# Fitting a Minibinder to a Cyanobacterial Exported Protein

A tryptophan in a β-strand is the landmark of this site, with a short helix and several phenylalanines nearby. The target is an exported protein from Cyanobacteriota, possibly a single domain of it, and its partner is a 64-residue minibinder. Every structure and outcome here is a computational prediction that no experiment has checked.

Target: MKLFKNYPLIILISFFFFGCDFESPSVSDNQINNSVEITPVDNTSLAQNLPIGAKLLINDQEIELEIAATPQQQSIGLMYRNSLPPNRGMLFPFNPPQTVSFWMKNVSIPLDMIFVSEGVVKNIVKAPPCKVEPCPLFNSNVPIDQVIELAENRSTELKINIGDRINVKMVEDEKKKEN

Starting binder: EKPWEKIPKLPDEFDDYAAHFAIIDDDGVTFYFLVRNEDGELEFYEVRIDNDGNIFLRELPIEE

In silico complex, binder last:
């Protein structure tokens, strides 16, 4: 009963994402349910393209960031995306700050995950795609207010290190234009 | 602001729709699921698992 002190929460997350996938009807998500009325739903239709809402300015480079601002947008993230250009990424804001766990199910491109609190890089993870096996969990371990996902190896190419102060500016795409 | 409902078990179909992230706090873990129903329409759910293993579910509004 006291098994769930500090470790059970992490174990619970792991079981939640791992254990339920081994049910008897299907071995893989690629199999279609042949019961009766098969509705061939293409999960790639869940892919999202969000507006550029922020920019990461670092070492004389500018990275344009889509903002996943709502829980639904954050839930999809970069799932089903086939590529991510080197000058693009995705910003996941958390207000108030949250301790989070990310995983790469349905994300087919490798990503650099940068966990940020109050402008300071707290952790950097190079996350490979998770195709079929239990997906590793990538925990922030501390409350953070932003996660930034970049294309593979961009954190290294941009010389982003734990402890660095980084500058993310919101794009004010207000209607400052009159017809 | 839908109310939470305690459920005995996560529905089996939710595994295919698990979100990219979960939120961890002192009292439990919150997960999100974007589930396609039998009519092909999307439904969005928030699932809370507390430290005792109780599971709570609520539906969230779907965005366009």
């Amino acid at each position: 009963m006291k098994l769930f002190k500090n470790y059970p929460l992490i174990i619970l997350i792991s079981f939640f994402f791992f254990g339920c996938d081994f049910e008897s009807p299907s071995v893989s998500d690629n199999q279609i349910n042949n019961s009766v009325e098969i509705t061939p739903v293409d999960n790639t239709s869940l892919a999202q393209n969000l507006p550029i809402g922020a920019k990461l300015l670092i070492n004389d480079q500018e990275i344009e960031l889509e903002i996943a601002a709502t829980p639904q947008q954050q839930s999809i993230g970069l799932m089903y995306r086939n590529s991510l250009p080197p000058n693009r990424g995705m910003l996941f804001p958390f207000n108030p700050p949250q301790t989070v766990s990310f995983w790469m199910k349905n994300v087919s491109i490798p990503l650099d995950m940068i966990f940020v609190s109050e402008g300071v890089v707290k952790n950097i993870v190079k996350a490979p795609p998770c195709k079929v096996e239990p997906c590793p969990l990538f925990n922030s371990n501390v409350p953070i207010d932003q996660v930034i996902e970049l294309a593979e190896n961009r954190s290294t190419e941009l010389k982003i290190n734990i402890g660095d102060r980084i500058n993310v500016k919101m794009v004010e795409d207000e209607k400052k234009k009159e017809n | 602001e839908k109310p939470w409902e305690k459920i005995p078990k996560l529905p089996d179909e939710f595994d295919d729709y698990a979100a990219h992230f979960a939120i961890i706090d002192d009292d439990g873990v919150t997960f999100y699921f974007l589930v396609r129903n039998e009519d092909g329409e999307l439904e969005f759910y928030e699932v809370r698992i507390d430290n005792d293993g109780n599971i709570f579910l609520r539906e969230l509004p779907i965005e366009e």

Each variant is made from, and compared with, the best design so far, called the template. Swaps always refer to the binder.

## The central loop and the target helix

The first variant is Y17→F/F44→W. In the template, loop residue Y17 grazes target N43, while F44, on the third strand, rests on P71 and Q72 of the target helix. The pair is expected to reduce affinity and is dropped. The new phenylalanine meets target S75, I76 and M79, and W44 lies against Q72, S75 and I76, leaving P71. Binder L34 loses its hold on the helix, so the rings may be crowding out a useful neighbour.

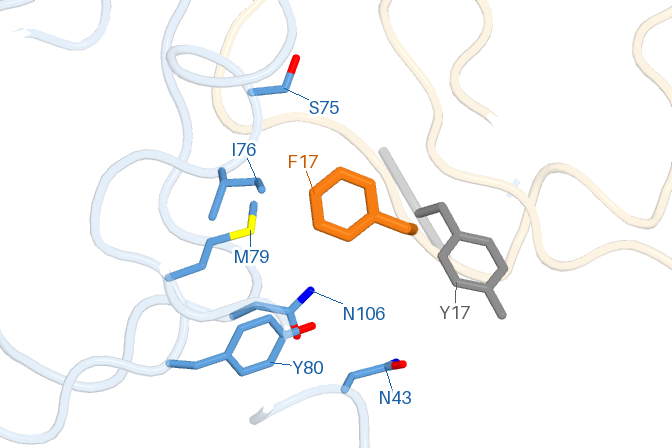
Y17→F, with the old side chain in gray, the new one in orange, and target residues including N43, S75, I76 and M79 in blue. The close-ups each come from a single predicted structure, whose polar contacts are dashed; the description keeps to bonds found in a majority of the models.

Next comes H20→R/Y32→F. H20, in the binder's central loop, bonds to the backbone of target S75 and W103, touches F92 and F102, and hydrogen-bonds to E149. Y32, on the second strand, sits against target P71. These swaps are expected to enhance affinity, and the variant becomes the template. R20 keeps the backbone bonds, lies along target S75, M79 and V107, and forms a salt bridge with E149, while F32 still covers P71. A long cation reaching a carboxylate is a plausible source of the gain, though neither swap is tested alone.

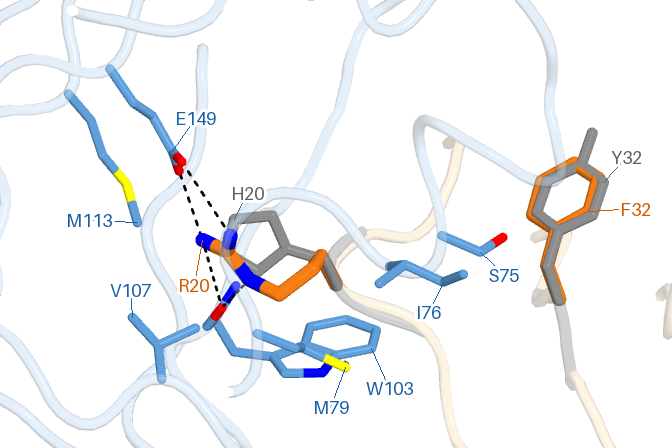
H20→R and Y32→F, shown with target S75, M79, W103, V107 and E149.

F31→Y/F44→L alters two rings of the binder's sheet. F31 touches target I13 and F17, and F44 touches target P71, Q72 and S75. Predicted affinity is essentially unchanged, so the template stays. The binder shifts and Y31 has no lasting partner, but L44 still reaches target P71 and Q72. Leucine may be large enough to stand in for the ring there.

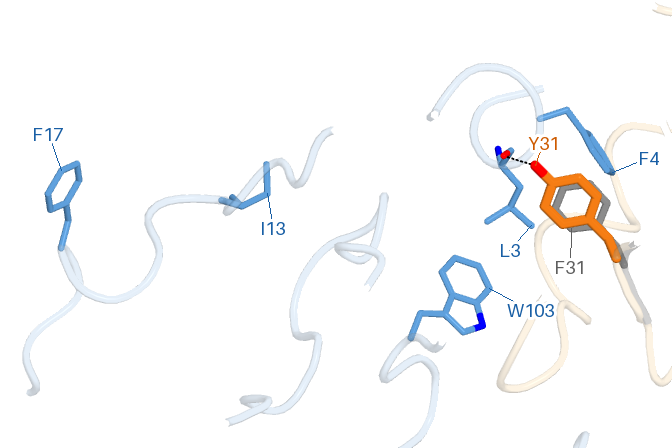
F31→Y, with target L3, F4, I13, F17 and W103.

A19→L/R20→M/F44→V/E63→I spans the loop, sheet and tail. A19 touches target S75 and bonds through its backbone to W103, R20 pairs with target E149, and F44 covers the helix. E63, in the binder's tail, hydrogen-bonds to target T70 and, through its backbone, to Q72. This combination is expected to reduce affinity sharply and is discarded. The binder cannot be placed reliably, so there are no new contacts to read. Removing the polar groups at 20 and 63 is one possible cause among several.

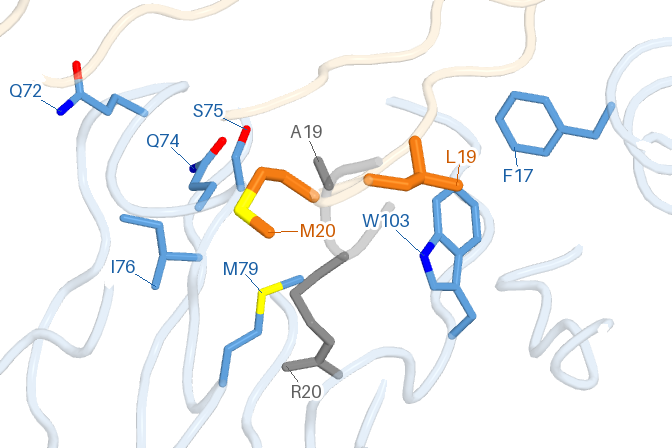
R20→M and A19→L laid onto the template's pose, near target S75, I76, M79 and W103.

In A19→G/N51→K, the alanine gives up the methyl group beside target S75, while N51 is a loop residue with no regular partner. The result is an expected enhancement of affinity, and both swaps are carried forward. G19 retains the backbone bond to target W103, and K51 stays out of the interface. Glycine may let the loop settle more comfortably, but the contacts offer no clear explanation.

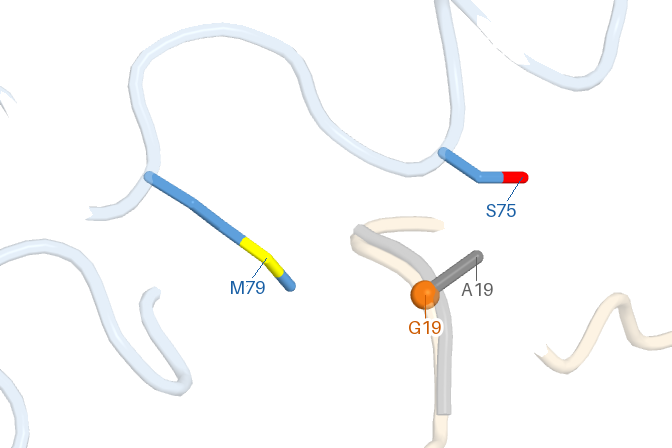
A19→G beside target S75 and M79.

R20→K/I62→N replaces the arginine that spans target M79, V107 and E149, along with a tail isoleucine resting on target Q72. Affinity is expected to fall steeply, and the template is kept. K20 preserves the salt bridge and backbone bonds but lies against target F92 and F102 instead of M79 and V107. N62 disengages, the binder moves, and its E63 loses target T70. A positive charge at 20 is apparently not enough to hold the arrangement: arginine's reach, the tail's packing, or both may matter.

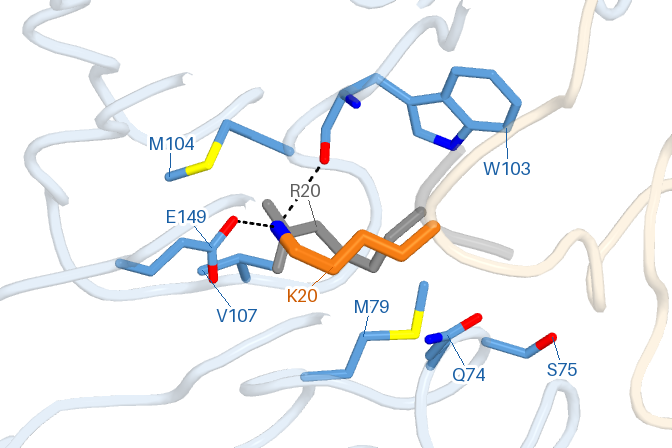
R20→K among target S75, M79, W103, V107 and E149.

## The binder's sheet and tail

V29→M/I49→R changes two strand residues near target L12, which V29 contacts and I49 only brushes. No real change in affinity is expected, and neither swap is kept. In a shifted pose, M29 has no stable contact and R49 leans on target I13. The original contacts with L12 probably contribute little.

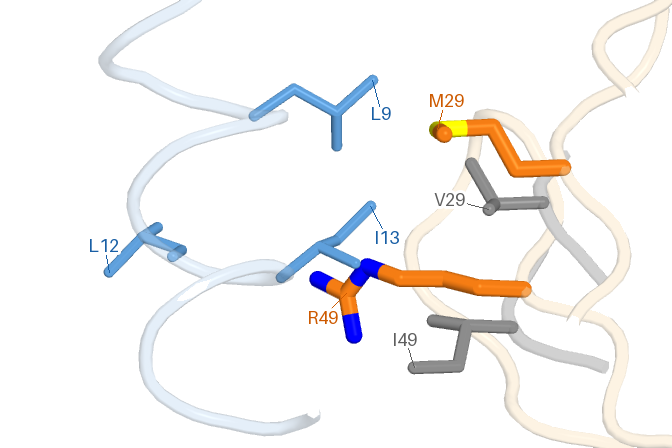
V29→M and I49→R, with target L9, L12 and I13.

Consider L10→A/D50→G/K51→P/E63→D. L10 touches target F16, D50 skims target L12, K51 is free, and E63 holds target T70 and Q72. Predicted affinity stays level, leaving the template in place. A10 still reaches F16, G50 makes no lasting contact, and P51 just grazes target L3. D63 reproduces the glutamate's bonds, which suggests that a shorter acid serves equally well.

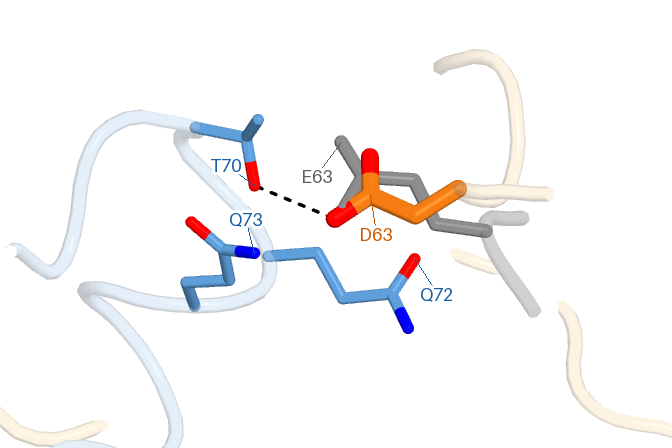
E63→D next to target T70, Q72 and Q73.

Both swaps in F32→H/R36→K lie on the second strand, where F32 covers target P71 and R36 lightly touches target L46. Together they are expected to reduce affinity, so they are set aside. H32 leaves P71 and only brushes target S75, while K36 makes glancing contact with target V41, D42 and S45. As the binder shifts, the backbone bond to S75 passes from its R20 to G19. Proline stacks well against aromatic faces, and the smaller, more polar histidine may make a poorer cover.

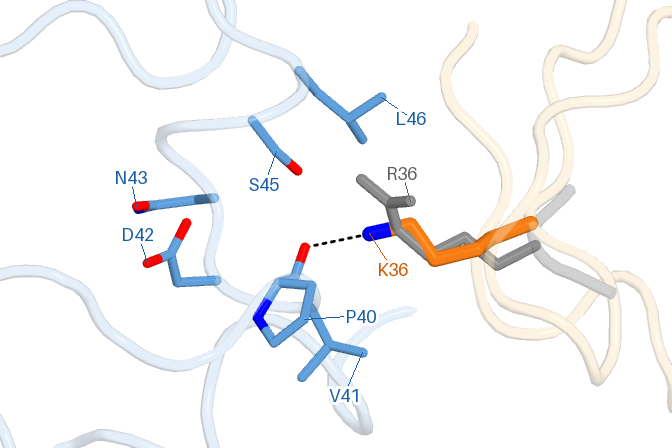
R36→K, with target V41, D42, S45 and L46.

F44→G/E63→N removes the ring on target P71 and Q72 and neutralizes the acid bonded to target T70. A reduction in affinity is expected, and the template stands. Neither new residue holds the target, although binder L60 moves onto P71. The likely cost is a looser grip on the start of the helix from both sheet and tail.

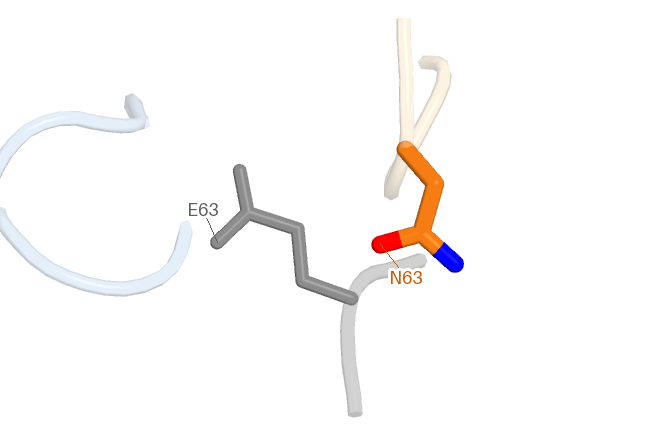
E63→N, with the old binder laid onto the new pose and no target residue near enough to draw.

F32→W/F44→V enlarges one of the rings on target P71 and replaces the other, which also touches Q72, with a short branched chain. This variant is expected to reduce affinity greatly and is not kept. W32 stays on P71, but V44 reaches only Q72, and binder E63 loses its bonds to T70 and Q72. Redistributing bulk across the sheet may tilt the binder and pull its tail away.

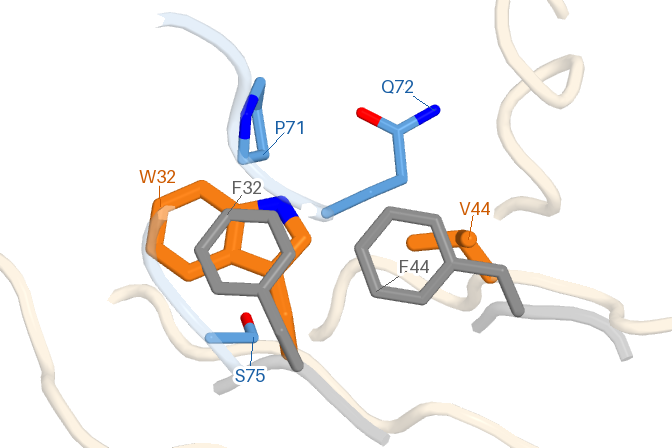
F44→V and F32→W around target P71, Q72 and S75.

## The paired strands and their flanks

A18→Q/A22→S/E63→D/E64→N involves both the centre and the tail. A18 makes faint contact with target F17, M79 and K105. A22, on the first strand, pairs its backbone with target S101 and touches W103. E63 holds target T70 and Q72, and E64 is free. The set is expected to enhance affinity, and it becomes the template.

Q18 now rests on target M79, S22 adds a hydrogen bond to target Y7, D63 keeps the tail's bonds, and N64 remains free. The pose also changes, bringing binder L10 onto target F4 and binder Y17 onto target M1 and L3. Serine offers a hydroxyl with little added bulk, which may help recruit the target's N-terminal segment, but the credit belongs to the swaps as a group.

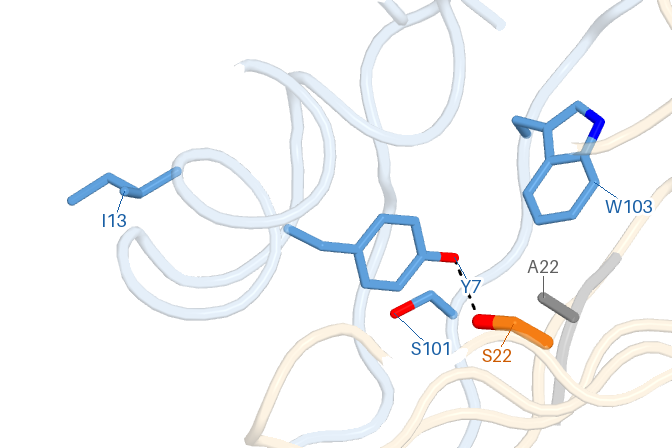
A22→S, with target Y7, I13, S101 and W103.

In L10→K/D15→N, the leucine starts against target F4, and the helical aspartate is at the fringe of target M1 and K105. Expected affinity drops a long way, so the template is unchanged. K10 only grazes target Y7, and N15 skims K105. Binder Y17 loses target L3, and S22 loses its bond to Y7. Since alanine was tolerated at 10 in an earlier template, the trouble may be a charge beside a nonpolar patch, although the loss of the acid at 15 could contribute.

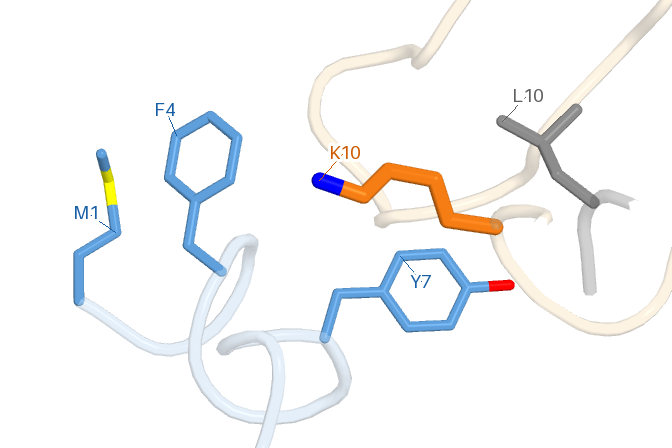
L10→K near target M1, F4 and Y7.

G19→K/I24→T changes residues that bind through their backbones, G19 to target S75 and W103, and I24 to target T99. The swaps are expected to reduce affinity severely and are rejected. T24 keeps its strand pairing, whereas K19 leans on W103 and loses the S75 bond. Binder Q18 gains bonds to target Y80 and N106, but binder L10 and Y17 let go of the N-terminal segment. A long side chain at 19 may distort the loop, which would also fit the variant containing leucine there.

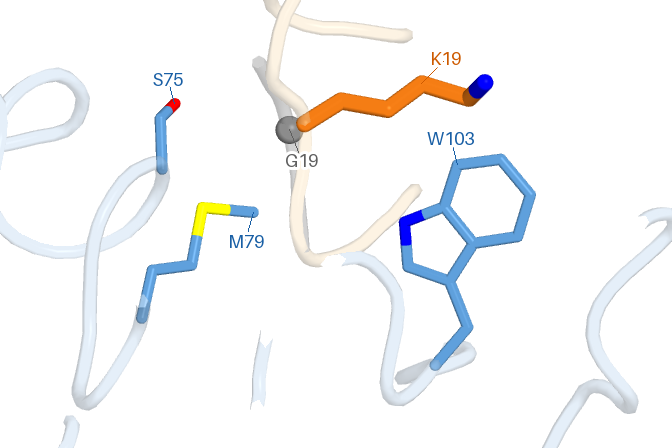
G19→K, with target S75, M79 and W103.

I24→M/L34→I again changes the partner of target T99, this time with the leucine on target Q72 and I76. A large reduction in affinity is predicted, and the template remains. M24 spreads over target T99, V100 and S101, and I34 trades Q72 for S75. The binder shifts, its L10 and Y17 leave the N-terminal segment, and its D16 approaches the like-charged target E133. The extra local packing seems unable to pay for these changes elsewhere.

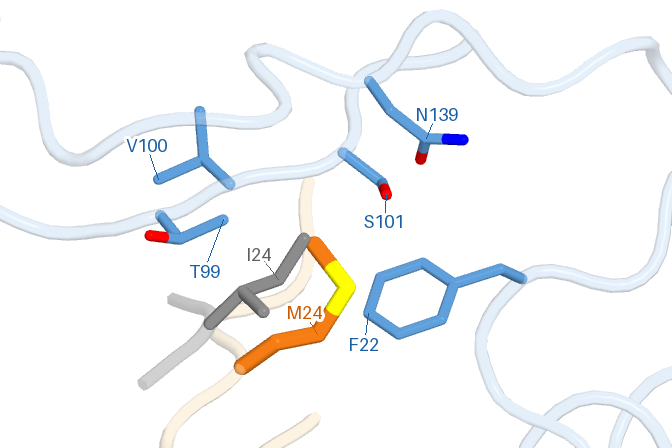
I24→M alongside target T99, V100, S101 and N139.

F21→D/F33→L replaces two strand phenylalanines. F21 nestles among target Q74, F94 and F102, and F33 touches target M1 and L3. This pair is expected to reduce affinity drastically and goes no further. No dependable bound arrangement emerges. Burying a carboxylate among aromatic rings is probably costly, though the effect of L33 cannot be separated out.

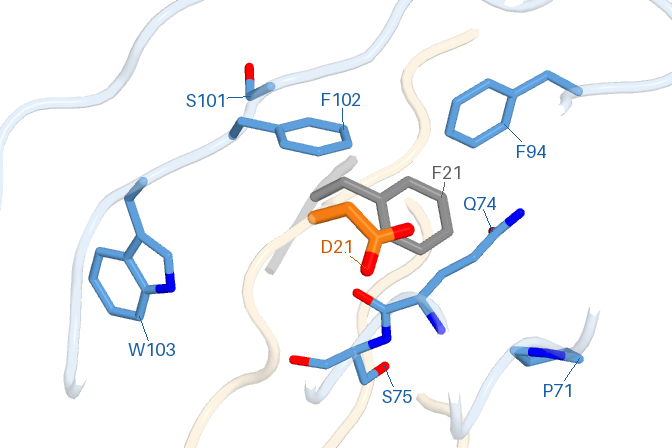
F21→D, shown with target Q74, F94, F102 and W103.

L10→A/F32→V/F33→I/L34→F keeps each position nonpolar but changes its shape. L10 touches target F4, F32 target P71, F33 target M1 and L3, and L34 target Q72 and I76. The swaps are expected to reduce affinity and are not adopted. A10 loses contact, V32 moves to target S75, I33 finds target I11, and F34 covers target S75, I76 and M79. Binder Q18 comes off M79, and Y17 off M1 and L3. Shape appears to matter on this face as well as hydrophobicity.

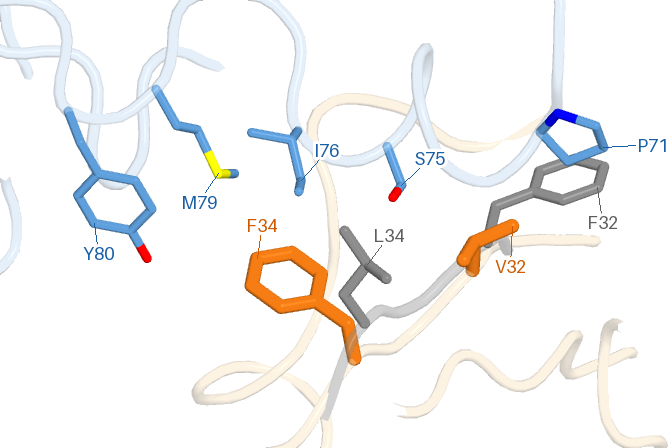
L34→F and F32→V, with the old binder laid onto the new pose near target P71, S75, I76 and M79.

## The whole interface

The best design is the template produced by A18→Q/A22→S/E63→D/E64→N, which also inherits H20→R/Y32→F and A19→G/N51→K. Its predicted affinity is far above that of the starting binder, and its interface is modelled with confidence.

Final binder: EKPWEKIPKLPDEFDDYQGRFSIIDDDGVTFFFLVRNEDGELEFYEVRIDKDGNIFLRELPIDN

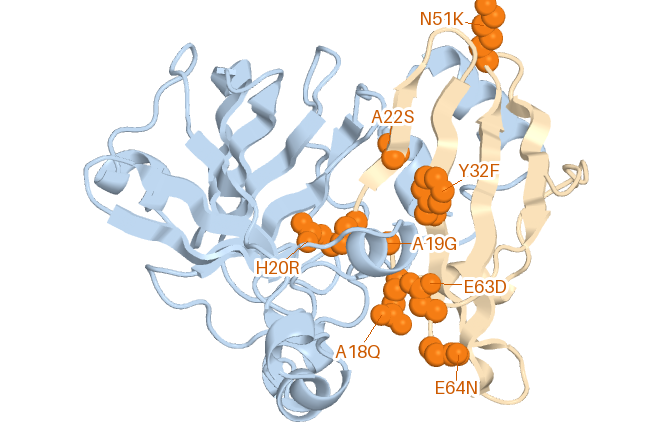
The final complex, with the target in pale blue, the binder in pale orange, and side chains that differ from the start as orange spheres.

The predictions favor a binder whose residues 19 to 24 form backbone bonds with target S75, W103, S101 and T99. Along that stretch they prefer glycine at 19, arginine at 20 to reach target E149 while lying on M79 and V107, and an aromatic ring at 21 against target F94 and F102. Glutamine at 18 and a small hydroxyl side chain at 22 suit target M79 and Y7, respectively.

Over the target helix, they favor phenylalanine at binder position 32, leucine at 34, and phenylalanine or perhaps leucine at 44, with either acid at 63 to bond to target T70. Nonpolar or aromatic residues at binder positions 10, 17, 31 and 33 meet the target's N-terminal segment, although its placement varies between models.

Because the swaps come in groups, each preference is an inference. With that caution, the predictions argue against bulk at 19, lysine or methionine at 20, charge at 10 or 21, and small side chains at 44, and against adding local packing that pushes the rest of the binder out of place.